Client: The target is a nucleotidyltransferase family protein from Azonexaceae.

Target sequence: MKAPSERVAYGLPLSDLKRILAVLAQEPAIRRVILFGSRAKWNFRNGSDIDLCLEAPALDPGKVSRLASDLDDLLLPWKIDLILRHEIQHPGLVDHIQRVGIPLVIGMAAAQ

Starting minibinder: QTEYEQIKEAMDFRANNIEKYLKTEDEELKKKLISVAKKMYKKFPKNIQAISMLAFVYVIVDDEEKAAYYEEELKKLN

A model of the two together, with the target as the first chain:
């Protein structure tokens, strides 16, 4: 099997996706990472943000800023927006994520 | 069982088994990953999650031609 870094999903090289997931995997309170927004709908441009919903009911909200900073340190060319599933107030956003959200496989980062 | 529940179960199956596939390259697991995702696409051909799951499985199993095909099918829904 060829190296995963040659594959692209949602306009993202698989190697970059794995790097993102590896950062998030360091936080055991995160149970799932859900891609949503334009990339999940395949309606994105090359520079579109990466919108991630974290299923992490036990995660201290203050830690989201630290995760965002760790992701920024990857120096990827896209802005990564994080939200906590249990803190979403807008029913329309919940519906959007339920209808188009794509679970990203955290274990994939460990499989290298 | 609703469309939502069927799609969710298939996505959970994918999530629980992709790491194992990447580590082992087991052919029977490859076939099952494709089969489950393909079944959801056939049942719900306009469901974004079903098409996306199938496209992603084809990326993971390194079938570039089929991955590109289903990524194009996703674009048609927008």
């Amino acid at each position: 099997m060829k190296a995963p870094s040659e594959r692209v999903a949602y306009g993202l090289p698989l190697s970059d996706l794995k790097r993102i997931l590896a950062v998030l995997a360091q936080e055991p309170a995160i149970r799932r990472v859900i891609l949503f927004g334009s990339r999940a709908k395949w309606n994105f441009r090359n520079g579109s943000d990466i919108d991630l919903c974290l299923e992490a009911p036990a995660l201290d909200p203050g830690k989201v800023s630290r995760l965002a900073s760790d992701l920024d340190d990857l120096l990827l060319p896209w802005k990564i927006d994080l939200i906590l599933r249990h803190e979403i107030q807008h029913p329309g956003l919940v519906d959007h994520i339920q209808r188009v959200g794509i679970p990203l496989v955290i274990g994939m980062a460990a499989a290298q | 069982q609703t469309e939502y529940e069927q799609i969710k179960e298939a996505m959970d199956f994918r999530a629980n088994n992709i790491e194992k596939y990447l580590k082992t390259e087991d052919e029977e697991l490859k076939k099952k990953l494709i089969s489950v995702a393909k079944k959801m696409y056939k049942k719900f051909p306009k469901n974004i999650q079903a098409i996306s799951m199938l496209a992603f499985v084809y990326v993971i199993v390194d079938d570039e031609e089929k991955a590109a095909y289903y990524e194009e099918e996703l674009k048609k829904l927008n």

Consultant: Every structure and outcome here is a computed prediction, unconfirmed by experiment.

Client: What do Met11→Lys and Leu74→Lys do to the binder?

Consultant: Predicted affinity falls sharply. In the parent sequence, Met11 rests against the target's Pro103 and Leu74 against its Trp42, while this design has no reliable bound arrangement. Charged lysines probably suit those nonpolar rings poorly, though either substitution could be responsible.

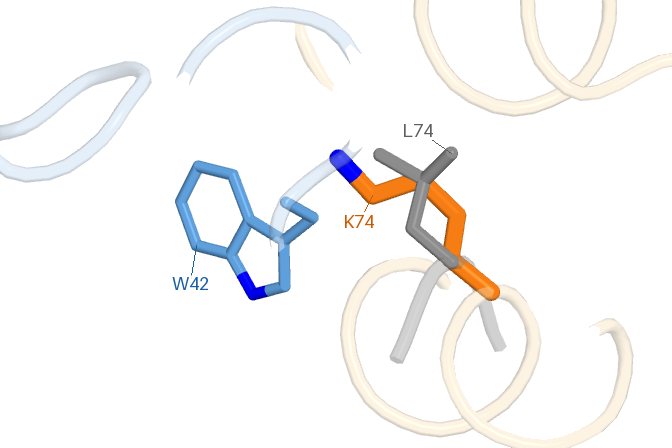
Leu74→Lys beside target Trp42, overlaid on the parent pose, with the old side chain gray, the new one orange and the target blue. These views use one predicted model apiece and draw its polar contacts as dashes; a bond that most other predictions lack is treated as absent in the text.

Client: What about Glu25→Leu with Val59→Gln?

Consultant: They are expected to hurt. Loop residue 25 gains contact with target Pro4, but position 59 in helix 3 trades the target's Arg7, Val8 and Leu14 for its Trp42 and a hydrogen bond to its Tyr10 backbone. Binder Gln49 and Ser52 also lose target Ile102, so the gains may not repay the lost packing.

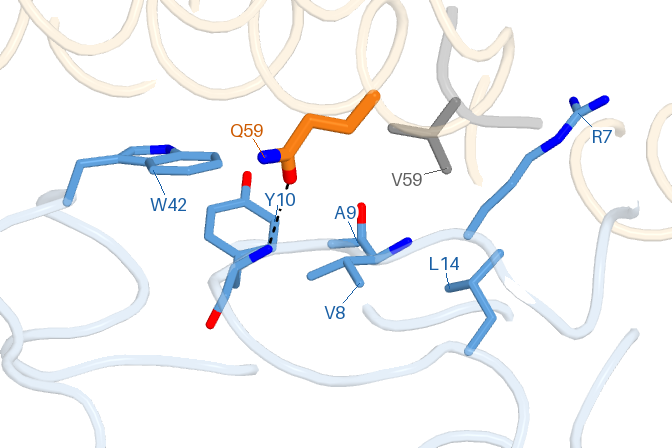
Val59→Gln among target Arg7, Val8, Tyr10, Leu14 and Trp42.

Client: And Ser52→Asp alone?

Consultant: It is predicted to destabilize the complex severely. Ser52, in helix 3, hydrogen-bonds to the target's Tyr10 and touches its Ile102. With aspartate, the binder's placement becomes uncertain, perhaps because burying a charge there is costly.

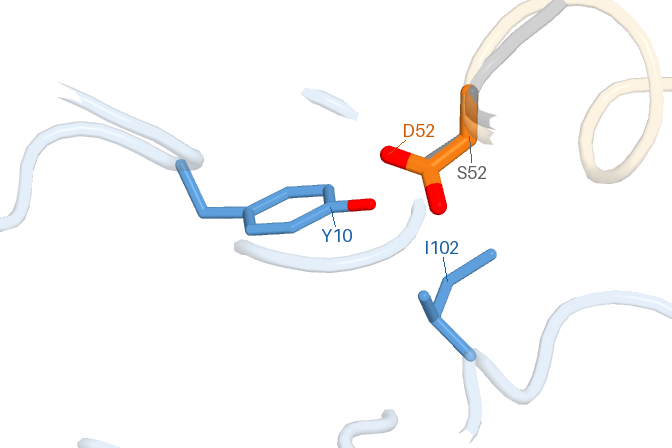
Ser52→Asp overlaid on the parent pose, near target Tyr10 and Ile102.

Client: How do Asp12→Glu and Gln49→Glu fare?

Consultant: Predicted affinity falls steeply, and no dependable pose remains. In the parent sequence, Asp12 forms a salt bridge with target Arg32, and Gln49 hydrogen-bonds to the target backbone at Gln98 and Gly101. Glutamate cannot donate hydrogen bonds as glutamine does, a plausible cause, although lengthening residue 12 may matter too.

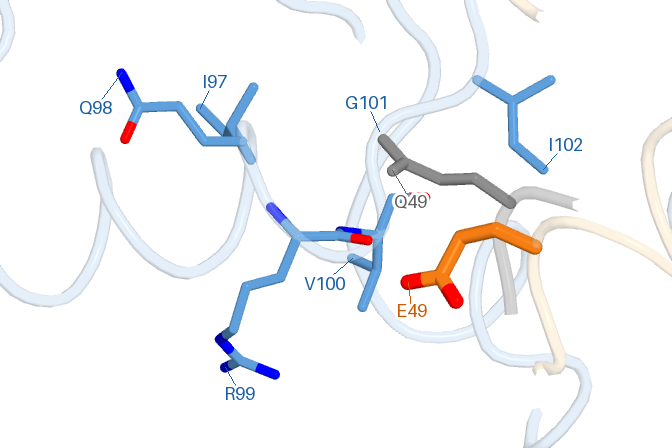
Gln49→Glu beside the target stretch from Ile97 to Ile102.

Client: Suppose we combine Ser52→Leu, Glu71→Leu and Leu74→Trp.

Consultant: That is expected to hurt badly. Position 52 gives up the hydroxyl that bonds to target Tyr10, while the other substitutions reshape the face of helix 4 against target Trp42. Crowding or lost polarity could explain it, but there is no trustworthy pose to check.

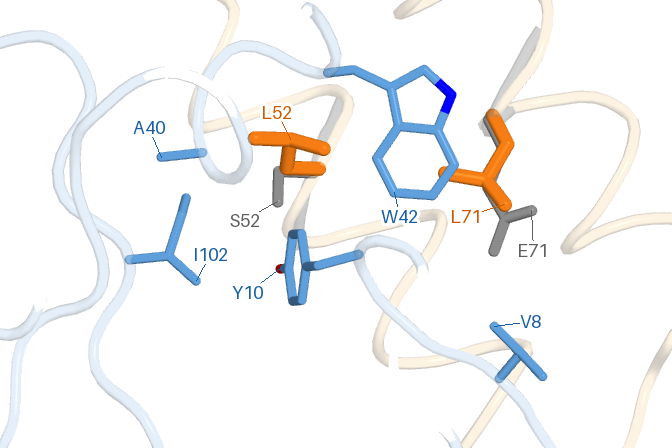
Ser52→Leu and Glu71→Leu overlaid on the parent pose, near target Tyr10, Trp42 and Ile102.

Client: What happens with Ser52→Asn?

Consultant: Predicted affinity rises greatly, and this becomes the parent sequence. Asn52 exchanges the bond to target Tyr10 for hydrogen bonds to the target's Ala40 backbone and Trp42, still touching its Ile102. Binder Gln49 adds a bond to the backbone of target Arg99. A neutral amide both donates and accepts hydrogen bonds, which may explain its advantage over aspartate and leucine, and it reaches farther than serine.

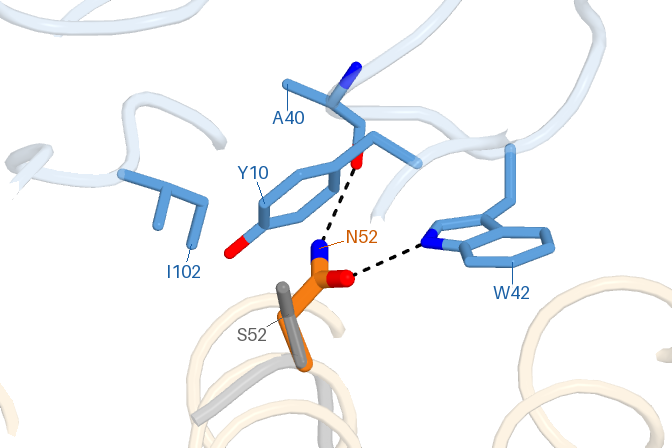
Ser52→Asn with target Tyr10, Ala40, Trp42 and Ile102.

Client: From there, what about Met11→Tyr and Glu19→Gln?

Consultant: The pair is predicted to destabilize the complex strongly, leaving its geometry unresolved. In helix 1, Met11 lies against target Pro103 and Glu19 against target Gly107. A rigid ring may fit less well than flexible methionine, but the effects aren't separated.

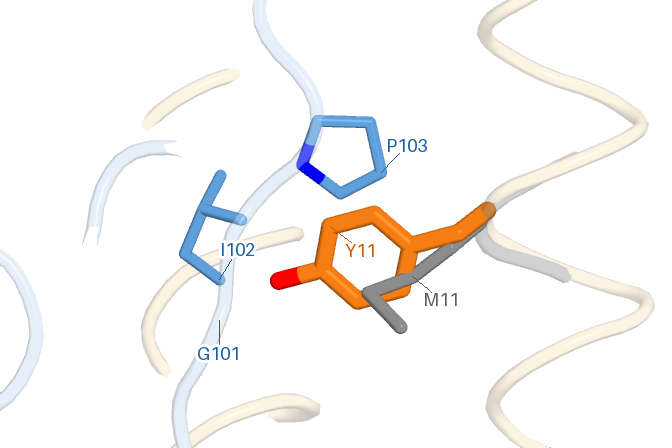
Met11→Tyr overlaid on the parent pose, beside target Gly101, Ile102 and Pro103.

Client: And Ile60→Thr?

Consultant: Predicted affinity falls a long way. Ile60, in helix 3, contacts the target's Met108 and bonds through its own backbone to target Arg7. Threonine could make that bond too, yet gives no credible pose, suggesting that the larger nonpolar side chain matters.

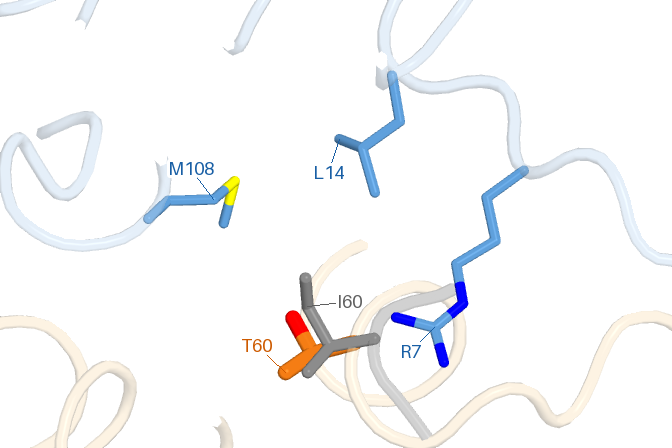
Ile60→Thr near target Arg7, Leu14 and Met108.

Client: What comes of Ala15→Val, Met53→Ser and Glu64→Gln?

Consultant: Together they are expected to help, and all join the parent sequence. Ala15 only grazes target Val105, whereas valine settles against target Pro103. Residue 53 makes no consistent target contact either way, and Gln64 just brushes the target from Ser5 to Arg7. Better filling at 15 is plausible, but isn't isolated.

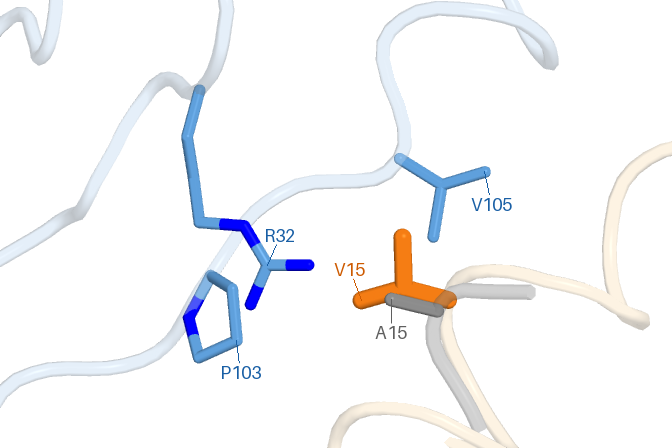
Ala15→Val with target Arg32, Pro103 and Val105.

Client: How about Ile48→Leu, Gln49→Ser and Leu74→Tyr?

Consultant: Here predicted affinity falls heavily. Residue 48 loses the target's Lys41 and Val100. Ser49 bonds to the backbone of target Arg99 but lacks glutamine's wider network, probably through shorter reach. Tyr74 keeps target Trp42 and adds its neighbor Lys41, while binder Leu22 and Phe56 lose target Met108.

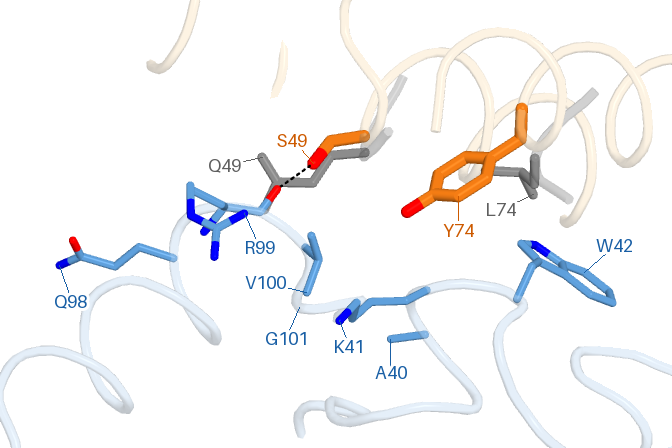
Gln49→Ser and Leu74→Tyr with target Lys41, Trp42 and Gln98 through Gly101.

Client: And Gln49→Ser alongside Val15→Leu and Val59→Glu?

Consultant: This design is predicted to destabilize the complex greatly, and its docking is unclear. It shortens residue 49 again, enlarges the side chain against target Pro103, and puts a charge where Val59 meets target Val8. Any of these could contribute.

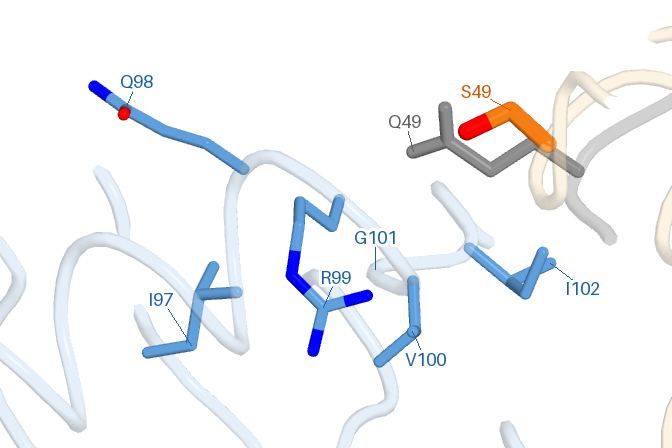
Gln49→Ser beside target Ile97 through Ile102.

Client: What do Val15→Ile and Glu19→Ala give?

Consultant: Predicted affinity is about level, so the parent sequence stays. Ile15 still meets target Pro103, and Ala19 still meets target Gly107. That suggests some room at 15 and little need for a charge at 19.

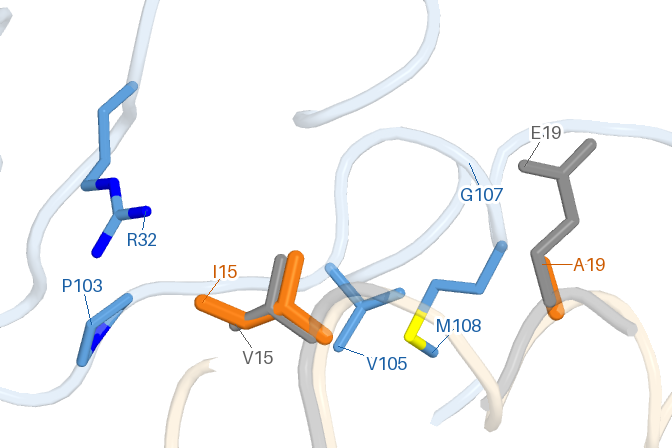
Val15→Ile and Glu19→Ala near target Pro103, Val105 and Gly107.

Client: What about Glu71→Gln?

Consultant: It is expected to hurt greatly. Residue 71 stays against target Trp42, although binder Asn78 loses its hydrogen bond to that tryptophan's backbone. The negative charge may matter, but the contacts don't fully explain so large an effect.

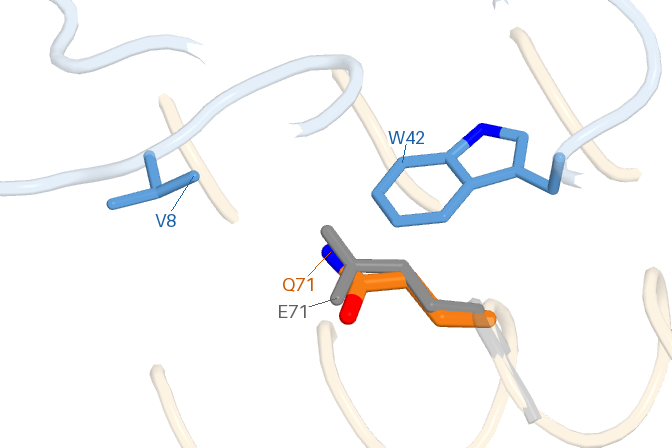
Glu71→Gln with target Val8 and Trp42.

Client: And Asn52→His?

Consultant: Predicted affinity is essentially unchanged, and Asn52 is kept. Histidine retains the bond to the target's Ala40 backbone and nestles among its Tyr10, Trp42 and Ile102. Extra packing may offset the lost hydrogen bond to Trp42. Since a ring fits, bulk alone seems unlikely to exclude leucine here.

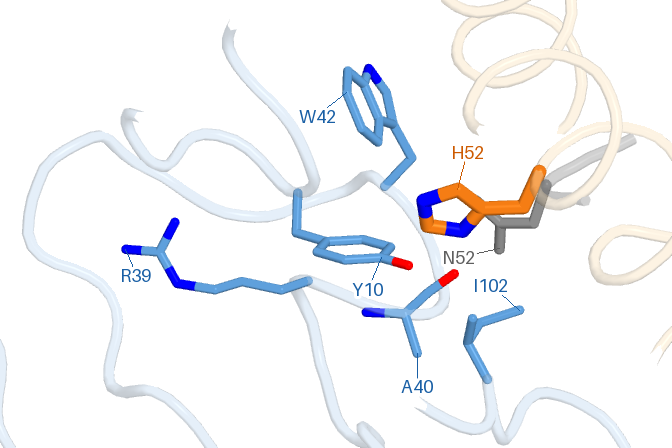
Asn52→His among target Tyr10, Ala40, Trp42 and Ile102.

Client: How does Glu19→Pro with Val61→Leu do?

Consultant: The pair is predicted to stabilize the complex, and both enter the parent sequence. Pro19 keeps target Gly107 and adds target Val105, which binder Phe56 now also reaches. Proline often strains helices, but its compact ring may suit this surface. Residue 61 has no lasting target contact before or after, though it could act indirectly.

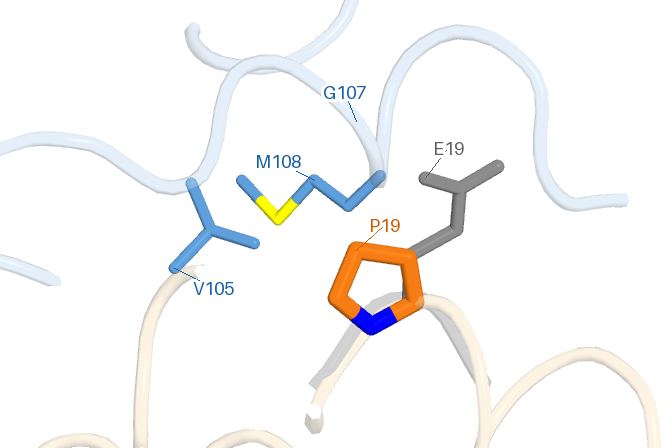
Glu19→Pro beside target Val105, Gly107 and Met108.

Client: What follows from Ile18→Gln, Pro19→Ala and Asp62→Glu?

Consultant: Predicted affinity falls sharply. Gln18 brings a polar group against target Val105, while Ala19 scarcely reaches that valine and loses target Gly107. Glu62 gains a salt bridge to target Arg7, but binder Ile60 loses its backbone bond there. The bridge apparently cannot make up for the other changes.

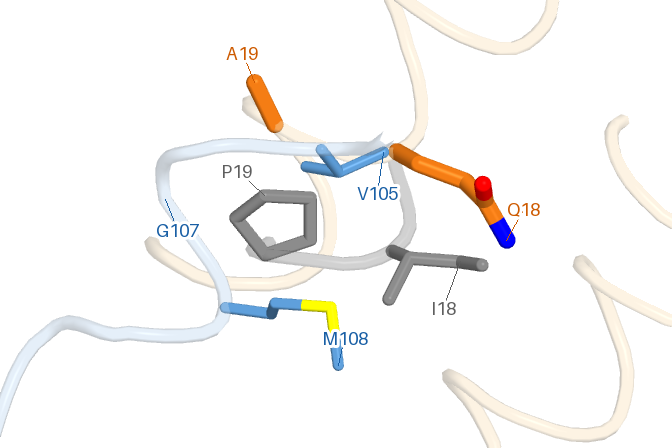
Ile18→Gln and Pro19→Ala near target Val105, Gly107 and Met108.

Client: And Ile18→Tyr with Phe56→Tyr?

Consultant: They are expected to hurt severely. Tyr18 still touches target Val105. Tyr56 bonds to that valine's backbone and gains the target's Leu104, but loses its Ala9 and Met108. Binder Pro19 and Leu22 lose packing too, so the larger side chains may displace helix 1.

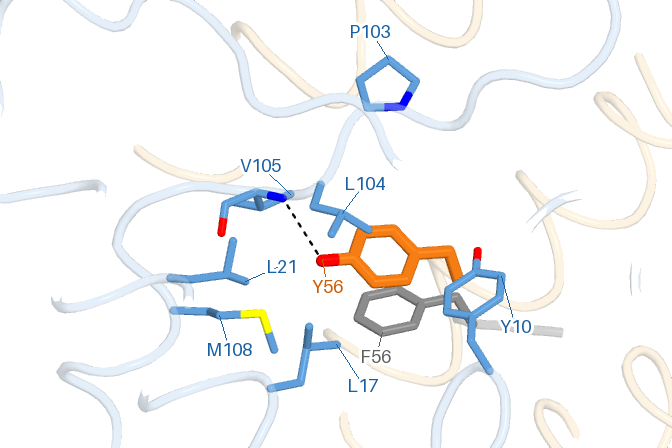
Phe56→Tyr among target Tyr10, Leu104, Val105 and Met108.

Client: Which design comes out best overall?

Consultant: The one carrying Ala15→Val, Glu19→Pro, Ser52→Asn, Met53→Ser, Val61→Leu and Glu64→Gln, with predicted affinity far above the start.

Its sequence: QTEYEQIKEAMDFRVNNIPKYLKTEDEELKKKLISVAKKMYKKFPKNIQAINSLAFVYVILDDQEKAAYYEEELKKLN

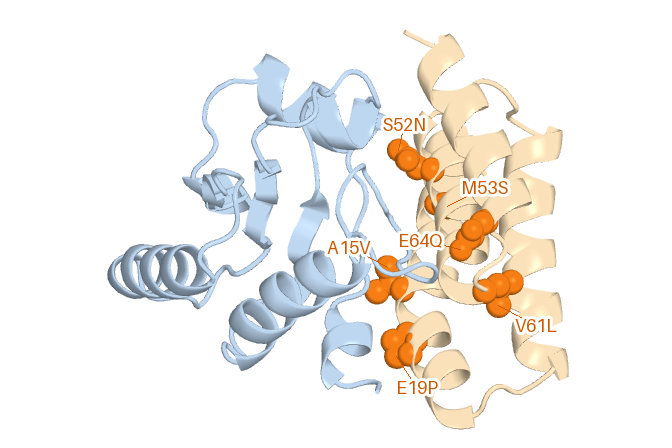
The final complex, with the target pale blue, the binder pale orange and substituted side chains as orange spheres.

Client: What does this target want from a binder?

Consultant: The predictions favor neutral hydrogen-bonding side chains that reach the target backbone: glutamine at binder position 49, and asparagine or histidine at 52. Only Asn52 has a gain traced to a single substitution.

Around them, they favor nonpolar packing: binder Met11 and Val15 on target Pro103, binder Ile18 and Pro19 on target Val105, and binder Leu22 and Phe56 on target Met108, with isoleucine at 60. They also favor keeping binder Asp12 by target Arg32, and binder Glu71 and Leu74 against target Trp42.

They argue directly against aspartate at 52, threonine at 60 and glutamine at 71. Less certainly, because these come in combinations, they disfavor replacing Met11 or Gln49, making 59 polar, and adding polar groups at 18 or 56. A new hydrogen bond or salt bridge seems a poor trade when existing packing is lost.